# Fitting a nanobody to a JAB domain protein

The site considered here, on a JAB domain-containing protein from *Paenibacillus*, mixes aromatic side chains with polar and basic ones along a helix. A binder has to cover the nonpolar surface while leaving the polar groups either a partner or access to water.

Target sequence: MAETSLNNIQMTIKAYEELLAICARLYPHEACGVLAQSEFSESVDLVLPIQNVHDHPENFFSFHPREWTHTFFGMQKNRQQLAGFFHSHPHSEALPSLSDYDGFVPLTGMTYWIVSLQEADSPSVQPYQMRDGQLKSLPLVLA

Starting nanobody (VHH): DVQLVESGGGLVQPGGSLRLSCAASESIFRFNNLAWYRQGPGEQRELVAVIFSDGSALYADSVKGRFTISRDNAKNMVYLLMSNLRPEDTAVYYCNRLLQGPWGQGTQVTVSS

Predicted structure:
Amino acid sequence: MAETSLNNIQMTIKAYEELLAICARLYPHEACGVLAQSEFSESVDLVLPIQNVHDHPENFFSFHPREWTHTFFGMQKNRQQLAGFFHSHPHSEALPSLSDYDGFVPLTGMTYWIVSLQEADSPSVQPYQMRDGQLKSLPLVLA
Amino acid sequence: DVQLVESGGGLVQPGGSLRLSCAASESIFRFNNLAWYRQGPGEQRELVAVIFSDGSALYADSVKGRFTISRDNAKNMVYLLMSNLRPEDTAVYYCNRLLQGPWGQGTQVTVSS
Repeated sequence: MAETSLNNIQMTIKAYEELLAICARLYPHEACGVLAQSEFSESVDLVLPIQNVHDHPENFFSFHPREWTHTFFGMQKNRQQLAGFFHSHPHSEALPSLSDYDGFVPLTGMTYWIVSLQEADSPSVQPYQMRDGQLKSLPLVLA
Repeated sequence: DVQLVESGGGLVQPGGSLRLSCAASESIFRFNNLAWYRQGPGEQRELVAVIFSDGSALYADSVKGRFTISRDNAKNMVYLLMSNLRPEDTAVYYCNRLLQGPWGQGTQVTVSS
């Protein structure tokens, strides 16, 4: 596997705050969705939540397929670039689980973001990139 | 074993028609939502059409009214009927699950006078 690693990933402060707000609002369910970049943006600046339709949504996520399709077409229409996937861990750290590996589609160049709400007063956001079959953390830079 | 084999591409004049075929493994059909994507020269791969397990479909605006996605569950086949083809439809076409990857080899469609 050729390594297409990033040294870090940039996210706007507005998108960061929106991501946390979305995940907090859906607690104790896992929030999920995609992250995108507006045309010509070097930063992730769009948070596009997708309904979690998993039967056990406090511990797992599954995208609503029609909502995902509409979101994908919307990004194409608006020239927005899919940058990554996100989901929240309402009760655990921002570390990938075995079920997270099963839920992520292994795509070259995608980032995978986990938001931990384990500490309600101190939520955390950790992006990852798939390298050599493992999710490796990326430094997050707020811009 | 995940396998996707696209076929049916070729050279066609503007206004022409083609039917693309995709043989998918049984495990891929178990995901219930299948899609066609395309990637033009120097472009990112884009979603063209989705067919859901209930047989309903959604299309990108650029192909709506010209393309039809269908599936044959008995044969594990997905099809894309393309009509009124235009030069901008020139691309490698891929079938896959809605959530992307892994990708097959694709099938080249070239629309040229």

All structures and effects on binding described here are computed estimates, not measurements. Residues are numbered sequentially along each chain, not by an antibody scheme. Each mutant is made from and compared with the incumbent, the best design so far.

In the starting model, the binder's CDR2 lies along target Pro65, Arg66, Thr69 and His70, its framework meets target Phe72, Phe73 and Gln76, and its CDR3 reaches target Pro65 and Trp68.

## L99W

The calculation strongly disfavors L99W. Binder Leu99, in CDR3, rests against target Trp68, whereas the mutant cannot be placed reliably on the target. The bulky indole may not fit here, although there are no dependable contacts to confirm this. Leucine stays.

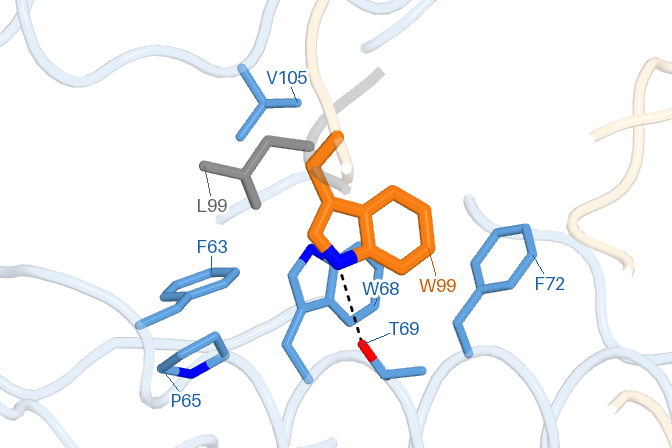
L99W near target Trp68, Phe72 and Val105, with the old side chain in gray, the new one in orange and target residues in blue. Dashes in these pictures mark polar contacts in a single prediction; the text goes by what most predictions agree on, which may be fewer bonds.

## F52E+L58H+G101F

Together, F52E+L58H+G101F are strongly disfavored. In the incumbent's CDR2, Phe52 covers target Pro65, Arg66 and Thr69, and Leu58 meets target Thr69 and His70; in CDR3, Gly101 grazes target Val105. The mutant yields no trustworthy complex. Making nonpolar CDR2 contacts polar is a plausible cause, but the substitutions cannot be judged separately, and none is kept.

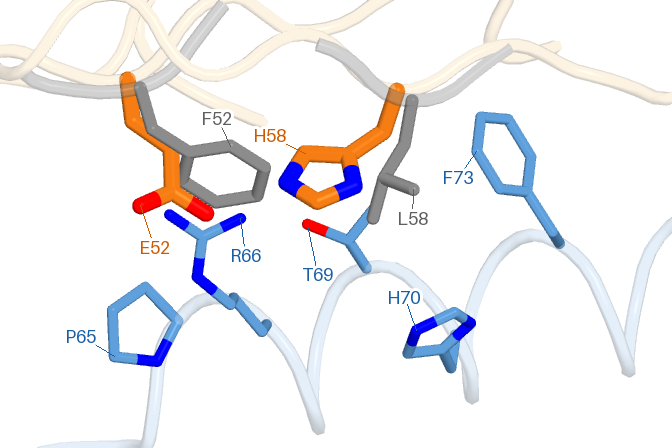
L58H and F52E, overlaid on the earlier design's pose, near target Pro65, Arg66, Thr69 and His70.

## F52T+Y59M+Q100Y

F52T+Y59M+Q100Y is also heavily disfavored and is discarded. It removes the ring of binder Phe52 and alters binder Tyr59 and Gln100, which only skim target Phe73 and Val105, respectively. No reliable binding mode emerges. Position 52 has the most contact to lose, but this mutant does not isolate it.

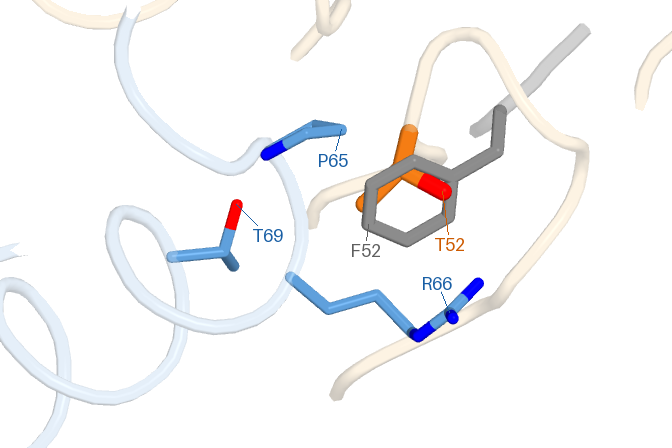
F52T beside target Pro65, Arg66 and Thr69.

## S56H

S56H is disfavored by a wide margin. Binder Ser56, in CDR2, hydrogen-bonds to target Arg66, and with histidine the binder's placement becomes uncertain. A larger ring with no negative charge may be a poor neighbor for the guanidinium group. The incumbent stands.

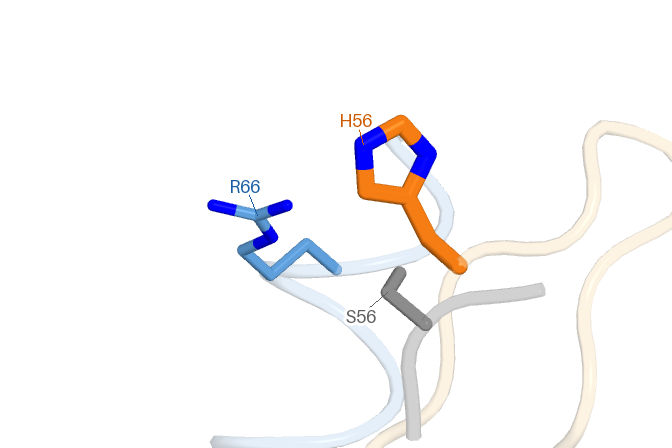
S56H beside target Arg66.

## V50H

The calculation disfavors V50H. Binder Val50, in CDR2, sits against target Thr69. Histidine keeps that contact and adds a hydrogen bond to it, while binder Leu98 gains contact with target Phe72. The new bond may not repay the cost of removing water from an imidazole, and valine is retained.

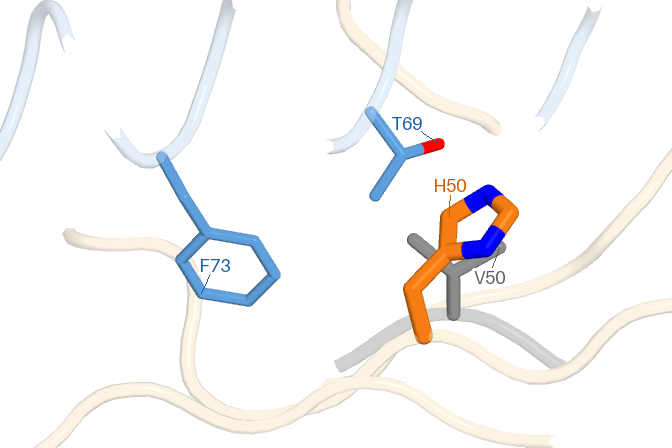
V50H near target Thr69 and Phe73.

## F52I

F52I is disfavored and is not kept. Isoleucine still meets target Pro65 and Arg66 but no longer reaches Thr69. Elsewhere, binder Asn33 gains a hydrogen bond to the target Pro65 backbone, binder Leu98 meets Thr69, and binder Val50 replaces Ala60 against target Phe73. These adjustments apparently do not make up for the flat phenyl ring.

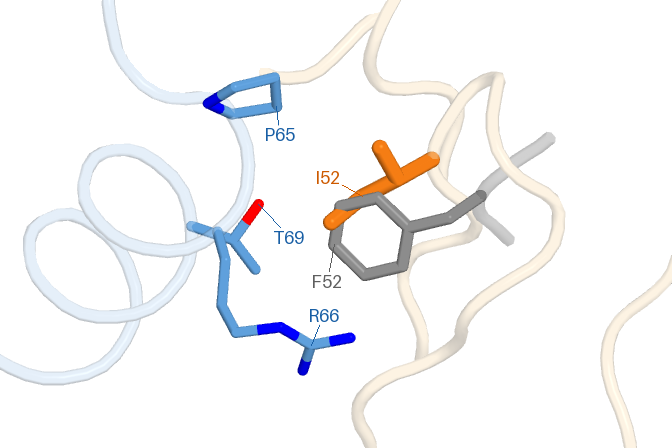
F52I with target Pro65, Arg66 and Thr69.

## G101R

On the starting design, G101R is strongly disfavored. Binder Gly101 lies at the edge of target Val105, and arginine only brushes target Val105, Pro106 and Thr108, although binder Leu99 gains contact with target Leu107. The new charge finds no polar partner, which may contribute, but the contacts do not explain so large a penalty. Glycine remains.

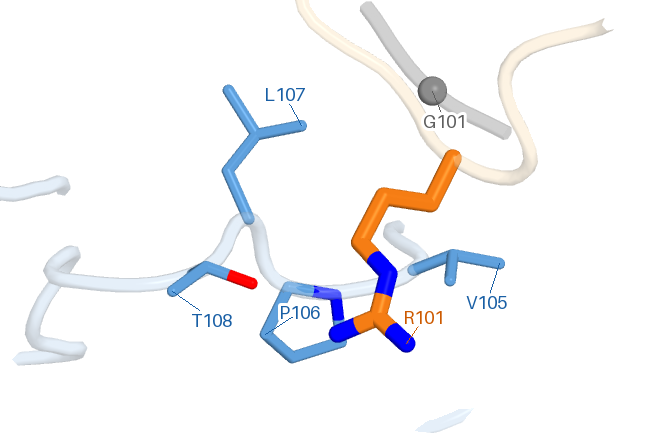
G101R near target Val105, Pro106, Leu107 and Thr108.

## S56D

S56D is favored by the calculation and becomes the incumbent. The hydrogen bond from binder Ser56 to target Arg66 gives way to a salt bridge, alongside the one from binder Asp54. Given the histidine result, this position appears to suit a short side chain that complements arginine, preferably in charge as well.

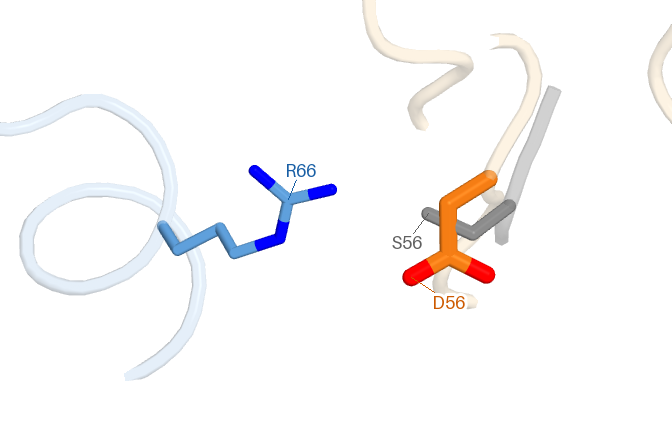
S56D beside target Arg66.

## Y59F

The calculation is essentially indifferent to Y59F. Either ring at this CDR2 position makes only glancing contact with target Phe73, suggesting that the hydroxyl matters little to the interface. The incumbent keeps tyrosine.

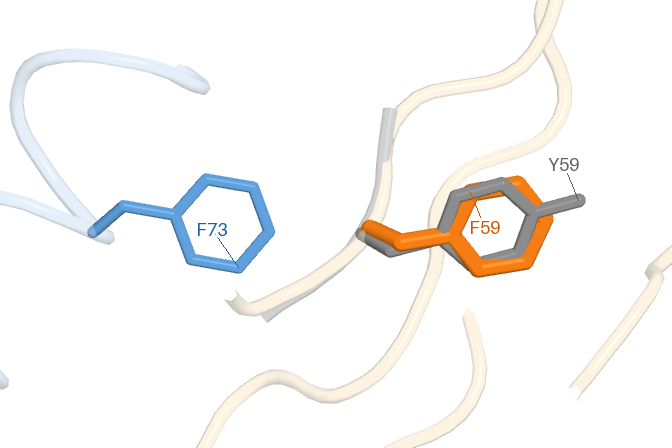
Y59F near target Phe73.

## F52L

F52L is strongly disfavored. In the incumbent, binder Phe52 lies against target Pro65 and Arg66. Leucine holds only Arg66, and binder Leu98 also loses Pro65. As with isoleucine, hydrophobicity alone seems insufficient to cover this end of the helix, and phenylalanine stays.

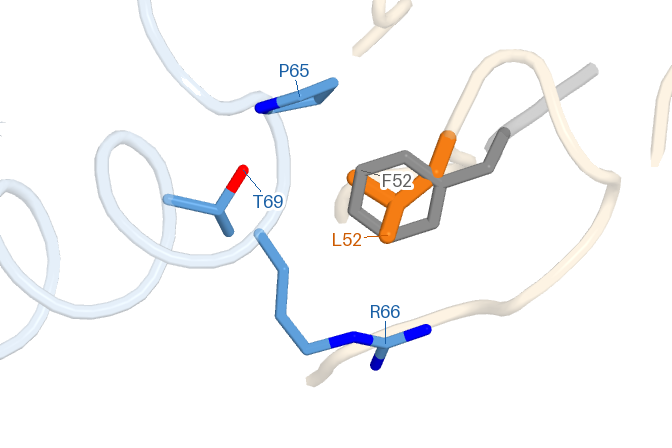
F52L with target Pro65, Arg66 and Thr69.

## F52W

The calculation sharply disfavors F52W as well. Tryptophan preserves the aromatic character that binder Phe52 presents to target Pro65 and Arg66, yet no credible arrangement of the complex results. Ring size and shape therefore probably matter too. The incumbent is unchanged.

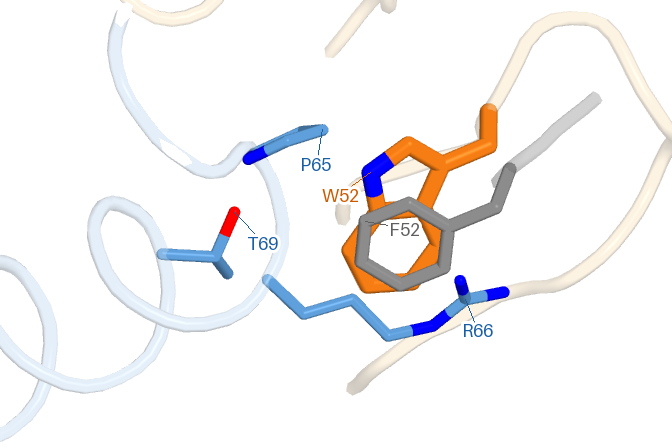
F52W beside target Pro65, Arg66 and Thr69.

## N33D+L58E+L99F

N33D+L58E+L99F is favored, and all three substitutions join S56D in the incumbent. In CDR1, Asp33 grazes target Pro65 just as asparagine does. Binder Glu58 gives up leucine's contact with target Thr69 but stays against His70 and hydrogen-bonds to it. Binder Phe99 keeps the contacts that the previous incumbent's leucine makes with target Phe63 and Trp68, and adds Pro65.

A carboxylate suits a histidine partner, and a phenyl ring suits aromatic and proline surfaces. Either could help, but this mutant cannot apportion the credit.

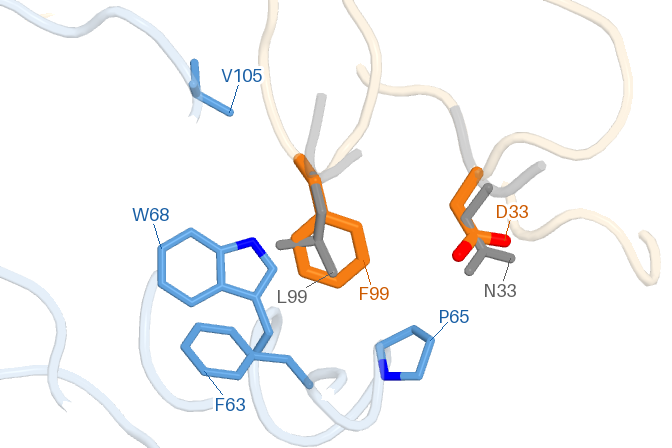
L99F and N33D near target Phe63, Pro65, Trp68 and Val105.

## F52G

F52G is heavily disfavored and is dropped. Glycine removes the binder side chain that spans target Pro65, Arg66 and Thr69 in the incumbent, and the mutant has no well-defined placement. Lost nonpolar contact and a looser CDR2 backbone are both plausible causes.

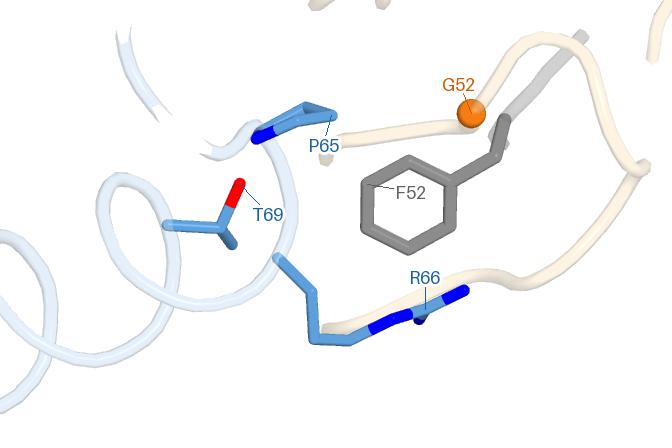
F52G with target Pro65, Arg66 and Thr69.

## G101R

On the present incumbent, G101R is favored by the calculation and is carried forward. Where glycine only skims target Val105, binder Arg101 now hydrogen-bonds to the backbone of target Tyr101 and lies along Pro106. Binder Asp33 settles against target Pro65, framework Tyr37 meets target Phe72, and framework Gln44 hydrogen-bonds to the target Leu82 backbone. In exchange, close packing is lost between binder Glu58, Leu98 and Phe99 and target His70, Trp68 and Phe63, respectively.

The same substitution is strongly disfavored on the starting design, so its value depends on the intervening changes. Nearby Phe99 may position CDR3 so that arginine can reach a partner, though this is an inference.

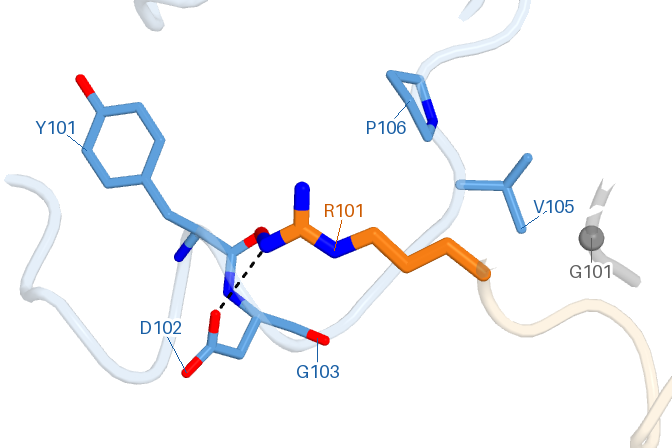
G101R near target Tyr101, Val105 and Pro106.

## V50L+F99M+R101Y

The calculation strongly disfavors V50L+F99M+R101Y. Binder Leu50 retains little of valine's contact with target Thr69. The incumbent's Phe99 sits among target Trp68, Phe72, Leu82, Phe85, Val105 and Leu107, and methionine misses Phe85 and Val105. Tyrosine at binder position 101 lies against target Pro106, Leu107 and Thr108 but lacks arginine's hydrogen bond to the target backbone.

Among other shifts, binder Gln44 moves its hydrogen bond from target Leu82 to Gln81, and binder Arg45 loses target Leu107. Any of the substitutions could be responsible, and none is adopted.

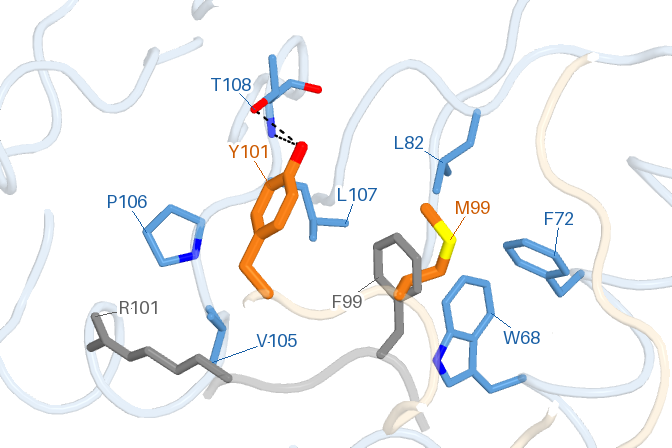
F99M and R101Y near target Trp68, Phe72, Leu82, Pro106 and Leu107.

## F99L

The reversion F99L is strongly disfavored. Leucine keeps target Trp68 and Phe72 but loses Leu82, Phe85, Val105 and Leu107. The recently gained contacts of binder Asp33, Tyr37 and Gln44 also disappear, although binder Glu58 and Leu98 regain their packing with target His70 and Trp68. This mutant isolates the importance of Phe99 in the incumbent, where its ring seems to fill a hydrophobic pocket and help seat the framework. Phenylalanine is retained.

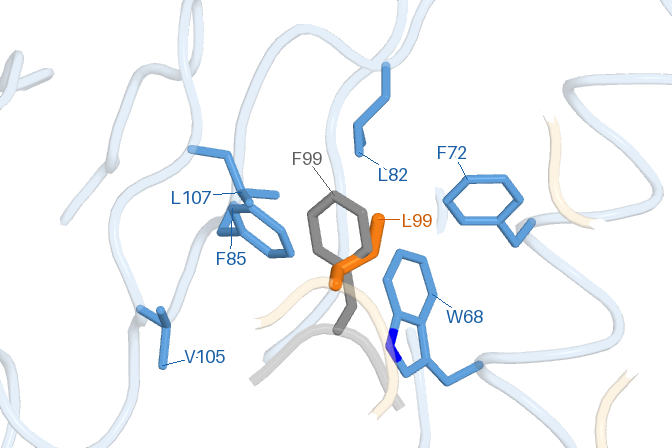
F99L among target Trp68, Phe72, Leu82, Phe85, Val105 and Leu107.

## Y59F

In this background, Y59F is again neither favored nor disfavored. Binder residue 59 stays at the fringe of target Phe73, and binder Arg101 loses contact with target Pro106 at no evident cost. The substitution is not carried forward.

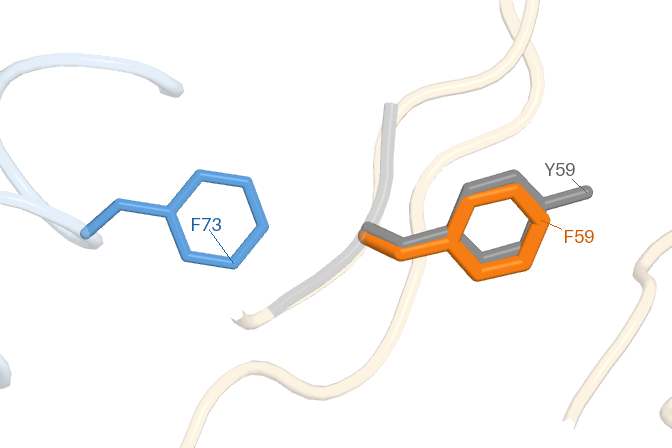
Y59F beside target Phe73.

## D54V

D54V is disfavored by a large margin, so the incumbent stands. Binder Asp54, in CDR2, forms a salt bridge with target Arg66, which valine scarcely reaches. Binder Glu58 pairs with Arg66 instead, binder Phe99 trades target Phe72 and Leu82 for Phe63, and binder Asp33 loses target Pro65. Asp54 may thus help set the binder's position as well as balance a charge.

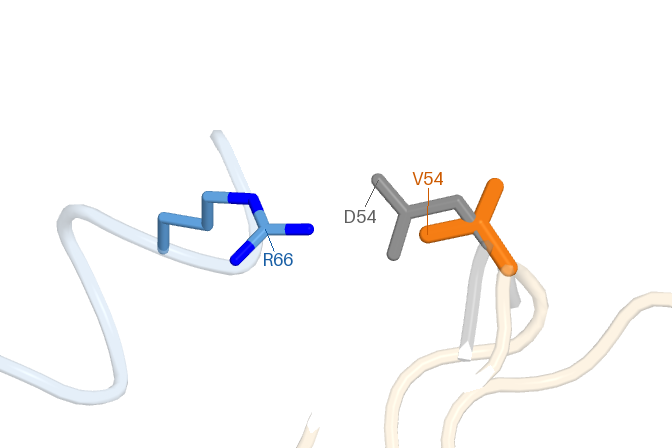
D54V beside target Arg66.

## N33D+S56D+L58E+L99F+G101R

The best design overall carries these five substitutions. The calculation strongly favors it over the start and predicts its interface with confidence.

Final sequence: DVQLVESGGGLVQPGGSLRLSCAASESIFRFNDLAWYRQGPGEQRELVAVIFSDGDAEYADSVKGRFTISRDNAKNMVYLLMSNLRPEDTAVYYCNRLFQRPWGQGTQVTVSS

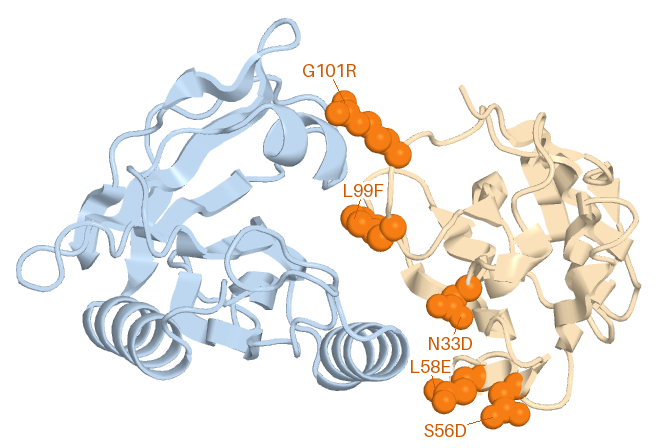
The whole final complex, with the target in pale blue, the binder in pale orange and the side chains that differ from the start as orange spheres.

## What the predictions favor at this site

The predictions favor phenylalanine at binder positions 52 and 99. Phe52 covers target Pro65, Arg66 and Thr69, and every replacement tried alone, smaller or larger, is disfavored. Phe99 occupies the pocket lined by target Trp68, Phe72, Leu82, Phe85, Val105 and Leu107. Leucine there is disfavored in the final background, as is tryptophan in the starting one.

Beside these rings, the calculation prefers short acidic side chains at binder positions 54 and 56, facing target Arg66. Binder Glu58 and Asp33 meet target His70 and Pro65, though neither is tested alone. Binder Arg101 is favored only in the background where it reaches the target backbone. The framework completes the modelled interface, notably Tyr37 and Leu47 against target Phe72, with Leu47 also covering Phe73.

The predictions argue against replacing the compact binder Val50 with histidine, placing histidine at position 56, or making position 54 nonpolar, while the hydroxyl of binder Tyr59 appears dispensable. Overall, they favor closely fitted phenyl rings on the target's nonpolar surfaces and charged groups where a partner lies within reach.